# Substitutions in a minibinder against Treponema RelE

The target was the addiction module toxin RelE from Treponema.

Target sequence: MAKKREFHEDEFEKIRLIPEAAEEYKKLDGSIKIEVDKKLAKLDKNPFLGFPLGNKANMDLTGFYKLYACGKSVRIVYRLLTPEKVEIIEVWGIGKRENMEAYKDVDDRKN

Starting binder sequence: SKEAAKILKIILKAFKKGKVSLSEVARVINKLARESGGDSKIWKKYEEYLEILEENEDNDEKIRKILEELIKFEEEQ

In silico complex, binder last:
Amino acid sequence: MAKKREFHEDEFEKIRLIPEAAEEYKKLDGSIKIEVDKKLAKLDKNPFLGFPLGNKANMDLTGFYKLYACGKSVRIVYRLLTPEKVEIIEVWGIGKRENMEAYKDVDDRKN
Amino acid sequence: SKEAAKILKIILKAFKKGKVSLSEVARVINKLARESGGDSKIWKKYEEYLEILEENEDNDEKIRKILEELIKFEEEQ
């Protein structure tokens, strides 16, 4: 009864979480994880449903996309590998929408 | 722009005929959003419509309506 929900990457065709995003997923409440999983399932079927990001305030997020979960309270940031065919959807961040540091965190992860 | 409106008209016609999927429609809308080049009004409009598209994946009538509204918007730019 007290088991925490885990991310089941094998249930998705294209979705992959980078290690940092997997850690962020682990920290989410179970109800939020359910809503995130639903949104990732939609994204797995339709990779271009997210909104493209670009240059913002000293950050270049060109090539990344955002999608919201939990009625827009949670933001998923991802990029598409092989954009013409979209073989992999690489999730780089999952966190609260109001956390403006989330975009900076993704930008820093680009190293 | 009139160029973006022309592209949207082409994809709308193809979608009506069942020749393209929602994924291909979304790809075109997404490309046009990227190419709009920093005009925040245009970016916001595309963000609004992409949200509606995502919420209405199984509703072909709504998808066609979104495309018609985007065409009108782009013709006015």

All structures and outcomes described here are predictions from a structural model, and none was verified by measurement.

1. The first candidate combined Arg27Phe, Arg34Leu and Trp43Ile, and was predicted to bind less well than the starting design, which remained the baseline. Arg27 had rested on target Phe48 and hydrogen-bonded to the backbone of Pro83 and Glu84. Arg34 had touched target Pro52 and hydrogen-bonded to Tyr65, while Trp43 had lain against target Phe51. The candidate could not be placed reliably, and no single substitution could be blamed.

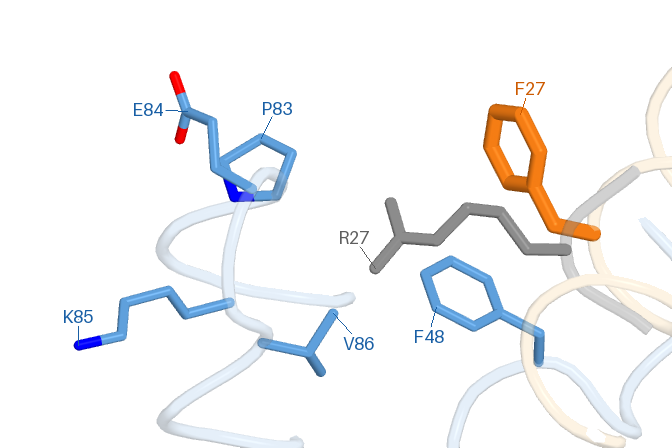
Arg27Phe near target Phe48, Pro83 and Glu84, with the old side chain in gray, the new one in orange and target residues in blue. In every panel, a dashed line is a polar contact in that particular model; the text goes by what most predictions agree on, which may be fewer bonds.

2. With Leu50Met, in the binder's third helix, predicted binding was enhanced. Leucine had contacted target Phe51, whereas methionine touched Leu49 as well. Its longer, unbranched side chain probably fitted this hydrophobic loop better. Binder Tyr46 also came against Phe51, among other small shifts. Met50 entered the baseline.

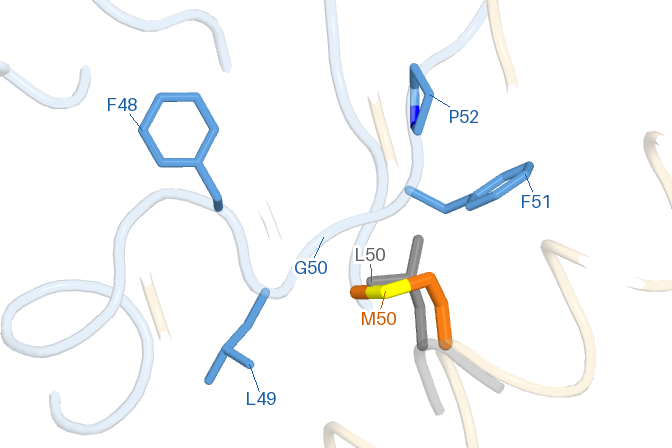
Leu50Met beside target Leu49 and Phe51.

3. The Glu47Trp variant engaged the target far less strongly than the baseline in the model, and was discarded. Glu47, in the third helix, had leaned on target Phe51 and formed a salt bridge with Lys66. No dependable complex emerged with tryptophan, which lacks the charge and may have been too bulky.

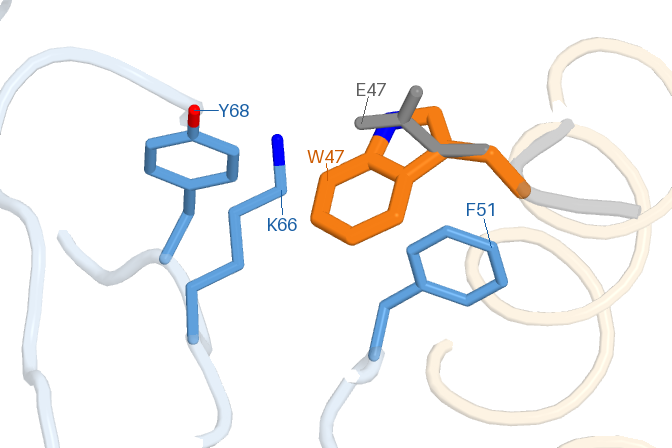
Glu47Trp, laid onto the earlier design's pose, with target Phe51, Lys66 and Tyr68.

4. Together, Ser23Lys, Glu54Trp and Glu57Asp seemed to hurt predicted binding, and were not kept. Ser23 had made a backbone hydrogen bond to target Asn46. Glu54 had paired with target Lys39 and Lys42 and touched Leu49 and Leu67, while Glu57 had rested against Lys42. The new binding position was uncertain, so the individual effects could not be separated.

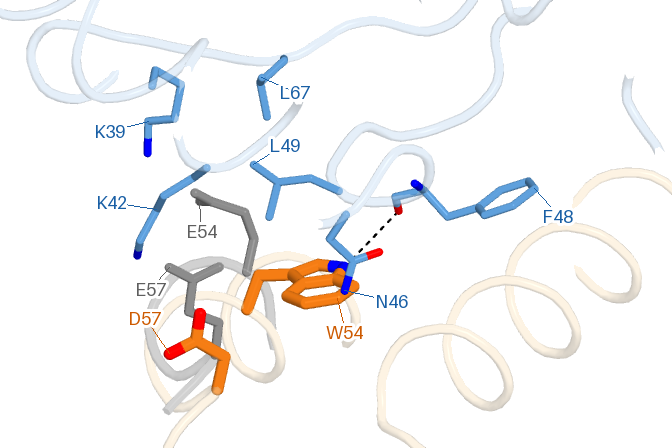
Glu54Trp and Glu57Asp near target Lys39, Lys42, Leu49 and Leu67.

5. Glu47Asp was expected to weaken binding, and the baseline stood. Aspartate retained both the contact with target Phe51 and the salt bridge to Lys66, so the contacts did not explain the loss. Its shorter reach or lower helix propensity may have mattered.

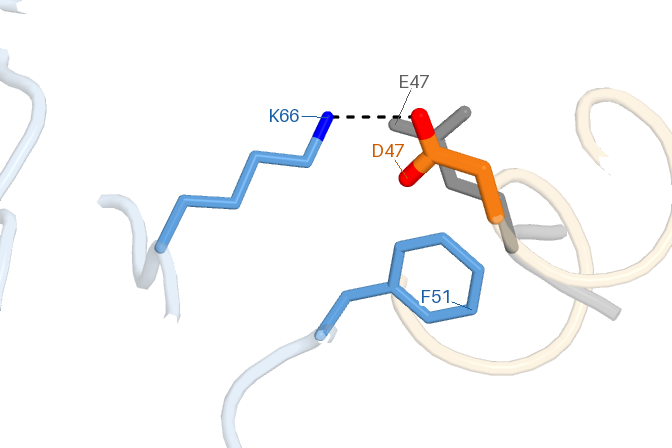
Glu47Asp beside target Phe51 and Lys66.

6. For Ser23Val, in the second helix, the prediction was a large gain in binding. Serine had touched target Asn46 and made a backbone hydrogen bond to it. Valine lost that bond but lay against both Asn46 and Phe48, while binder Leu22 lost contact with target Leu49. A small nonpolar group beside the aromatic ring apparently outweighed these losses. Val23 was carried forward.

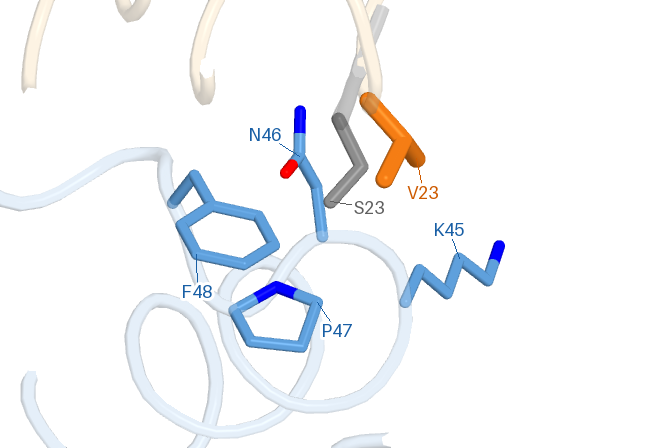
Ser23Val beside target Asn46 and Phe48.

7. When Arg34Leu was made alone, modelled binding improved. Leucine, in the second helix, kept the contact with target Pro52 and gave up the hydrogen bond to Tyr65. A compact hydrocarbon may have suited the proline ring better than a long, charged side chain. Leu34 joined the baseline, although it had been part of the weaker first candidate.

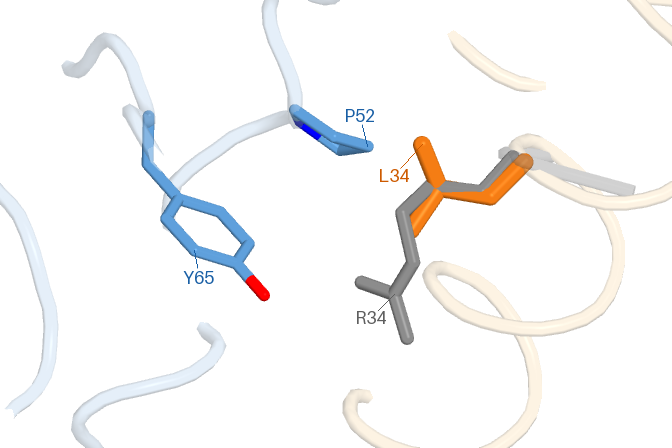
Arg34Leu beside target Pro52 and Tyr65.

8. The Glu54Ala variant was predicted to bind about as strongly as the baseline, and was not adopted. Alanine, late in the third helix, still touched target Leu49 but lost Leu67 and the salt bridges to Lys39 and Lys42. Possibly in compensation, binder Glu55 paired with Lys39, Glu47 settled against target Lys66, and Glu51 contacted target Tyr68.

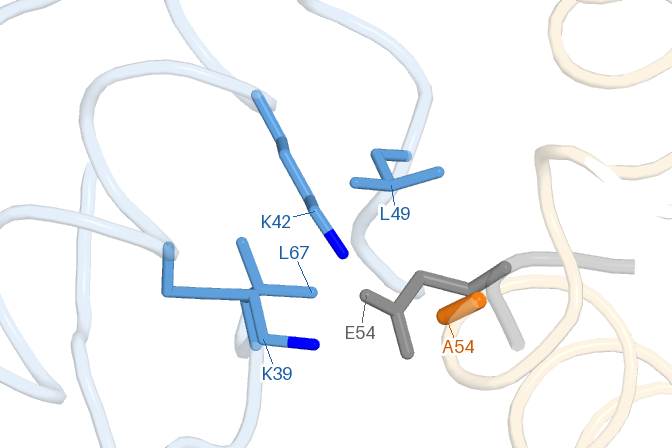
Glu54Ala among target Lys39, Lys42, Leu49 and Leu67.

9. The reversion Met50Leu appeared to harm predicted binding greatly, so methionine stayed. Leucine kept target Phe51 but no longer reached Leu49. This mirrored the second candidate and strengthened the inference that bridging these residues mattered.

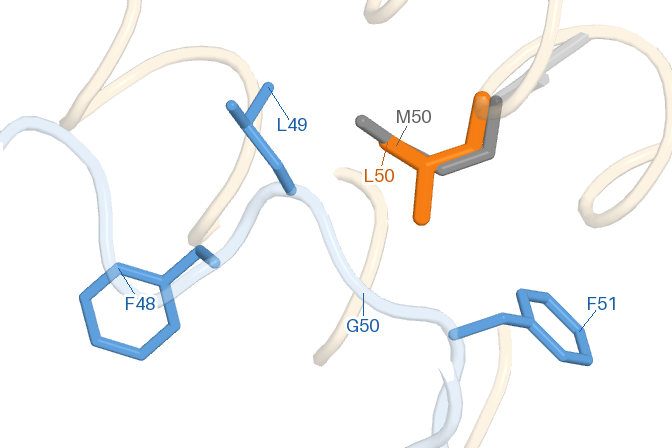
Met50Leu beside target Leu49 and Phe51.

10. Ala26Ser was expected to leave binding essentially as it was. Serine, in the second helix, preserved alanine's contact with target Phe48 and added a hydrogen bond to Asn46, while binder Glu57 gained contact with target Leu49. The new bond may merely have repaid the cost of removing water from the hydroxyl. Ala26 was retained.

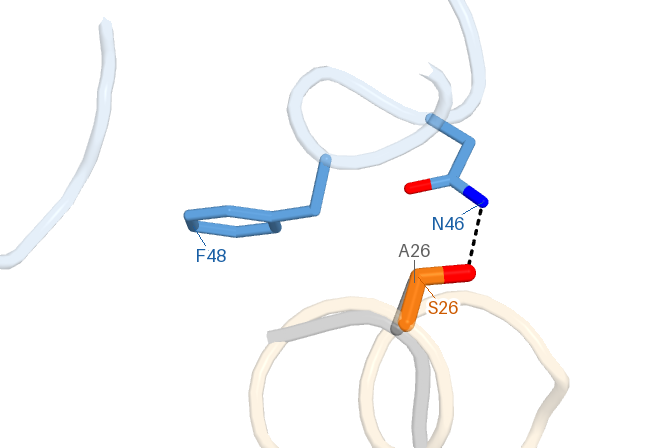
Ala26Ser beside target Asn46 and Phe48.

11. For Ile52Leu, the model indicated no appreciable effect on binding. Although position 52 lay in the third helix between interface residues, neither side chain made lasting contact with the target. The baseline was unchanged.

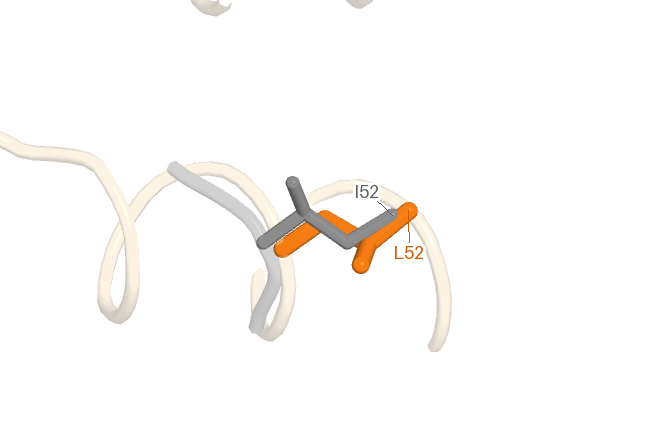
Ile52Leu, with no target residue close enough to be drawn.

12. With Ala14Leu, predicted binding was preserved. This position in the first helix stayed clear of the target with either residue, so the added bulk had no evident partner there. The substitution was not kept.

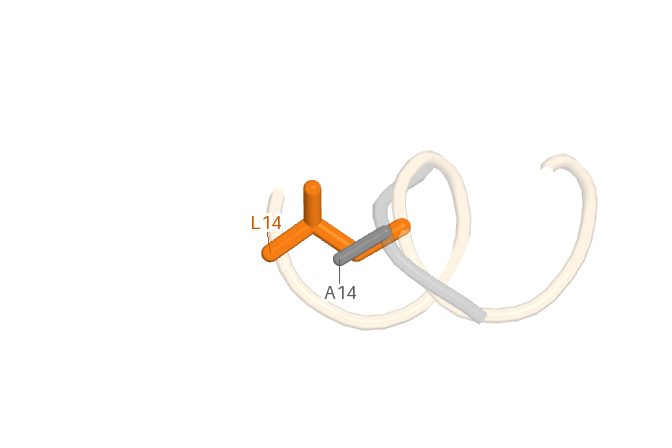
Ala14Leu, with no target residue near enough to appear.

13. The Trp43Thr variant engaged the target about as strongly as the baseline in the model. Tryptophan, in the third helix, had covered target Phe51 and Pro52, whereas threonine touched only Phe51. Binder Glu54 also gained a backbone hydrogen bond to target Lys42. The large ring thus appeared dispensable, though Trp43 remained in the baseline.

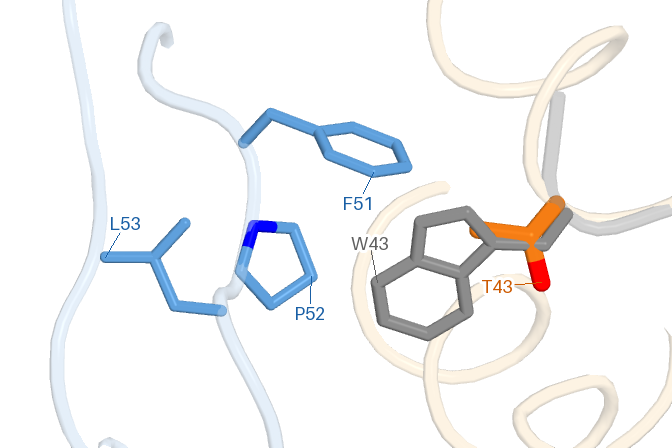
Trp43Thr near target Phe51 and Pro52.

14. Ala26Gly seemed to hurt predicted binding and was rejected. Alanine's methyl group had sat against target Phe48, which glycine only grazed. The loss of that packing, perhaps with glycine's tendency to loosen a helix, was a plausible cause.

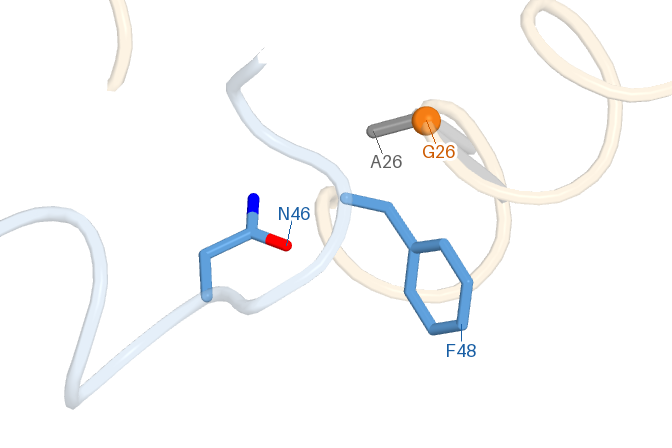
Ala26Gly beside target Asn46 and Phe48.

15. Tyr46Arg, Glu47Met and Glu54Ile together were expected to weaken binding greatly, and were dropped. Binder Tyr46 and Glu47 had both contacted target Phe51, and the glutamates had paired with target Lys66, Lys39 and Lys42. The model found no reliable arrangement. Removing acids and adding an arginine opposite a lysine-rich surface may have been unfavorable, but no substitution was isolated.

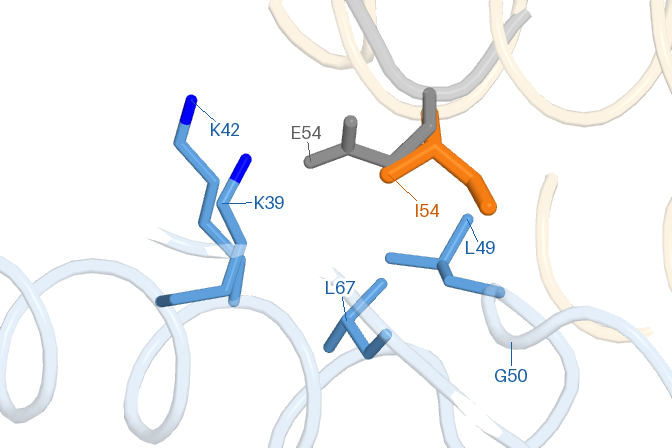
Glu54Ile among target Lys39, Lys42, Leu49 and Leu67.

16. For Ala26Ile, Arg27Asn and Trp43Val combined, the prediction was a large loss of binding. Ala26 and Arg27 had lain against target Phe48, with Arg27 also hydrogen-bonding to the backbone of Pro83, and Trp43 had covered target Phe51 and Pro52. The candidate's position was too uncertain to show what replaced these contacts. The baseline stood.

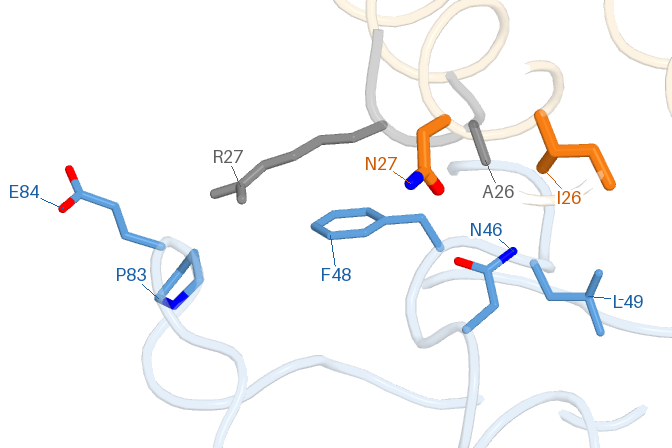
Arg27Asn and Ala26Ile near target Phe48, Pro83 and Glu84.

17. With Ala26Ile alone, modelled binding was sharply diminished, again without a trustworthy complex. This substitution was therefore sufficient for a loss like the preceding one. Since alanine and serine fitted and glycine fared worse, the space against target Phe48 probably called for a small side chain and could not admit isoleucine. Ala26 stayed.

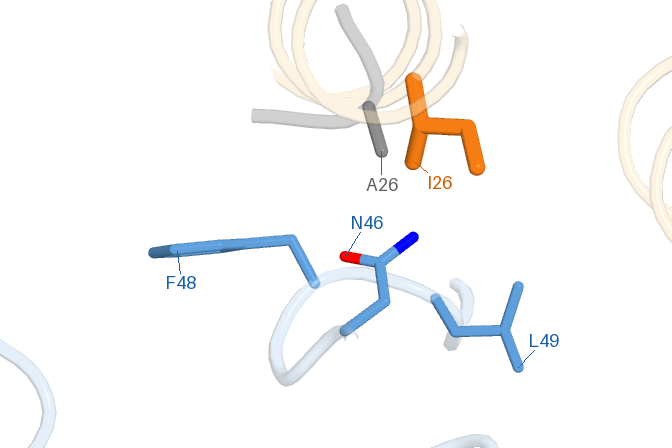
Ala26Ile near target Asn46, Phe48 and Leu49.

18. The variant carrying Glu51Tyr, Glu54Ala and Glu57Asp was predicted to bind more strongly than the baseline, and replaced it. Tyr51, in the third helix, exchanged a salt bridge with target Lys72 for packing against Tyr68 and Lys72. Ala54 kept only target Leu49, but the lysines it released found other partners: binder Glu55 paired with Lys39, and Asp57, in the following loop, with Lys42. Binder Glu47 also packed against target Lys66. Glu54Ala alone had been neutral, so the gain presumably involved Tyr51, Asp57 or the combination.

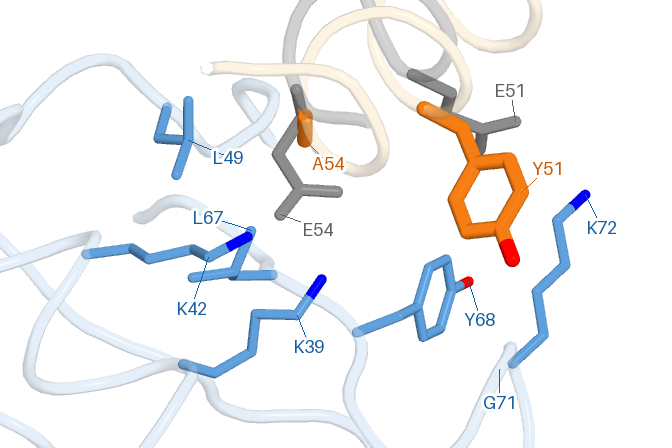
Glu54Ala and Glu51Tyr with target Lys39, Lys42, Leu49, Tyr68 and Lys72.

This last candidate was the best overall, with a confidently modelled interface and far better predicted binding than the starting design. It carried Ser23Val, Arg34Leu, Leu50Met, Glu51Tyr, Glu54Ala and Glu57Asp.

Final binder sequence: SKEAAKILKIILKAFKKGKVSLVEVARVINKLALESGGDSKIWKKYEEYMYILAENDDNDEKIRKILEELIKFEEEQ

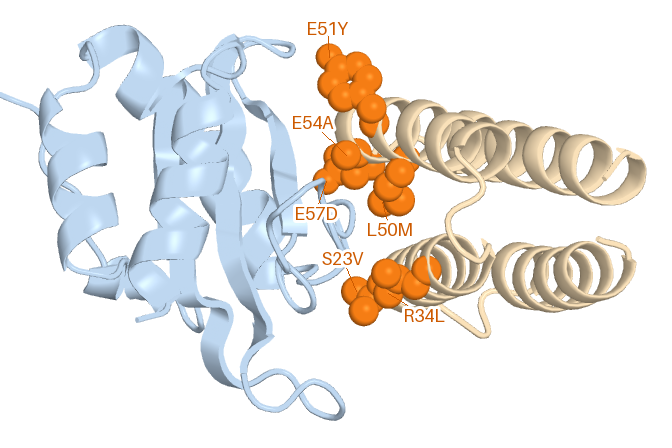
The final complex, with the target in pale blue, the binder in pale orange and the side chains that differ from the start as orange spheres.

The predictions favored a binder whose second and third helices fitted closely around the largely hydrophobic target loop from Asn46 to Pro52. In the second helix, this meant valine at position 23 beside target Asn46, alanine or serine at 26 against Phe48, and leucine at 34 against Pro52. Binder Arg27 and Asn30 supplied hydrogen bonds to the target backbone, though neither was varied alone. In the third helix, the model favored methionine at 50, spanning target Leu49 and Phe51, and glutamate at 47, paired with Lys66. Binder Tyr46 and Trp43 also covered Phe51, with threonine tolerated at 43.

At the edge of the interface, the best combination placed binder Tyr51 against target Tyr68 and Lys72, and offered acids at 55 and 57 to target Lys39 and Lys42, leaving alanine sufficient at 54. The predictions disfavored glycine or isoleucine at binder position 26, aspartate or tryptophan at 47, and leucine at 50. Substitutions at 14 and 52, which lacked steady target contact, brought no predicted benefit.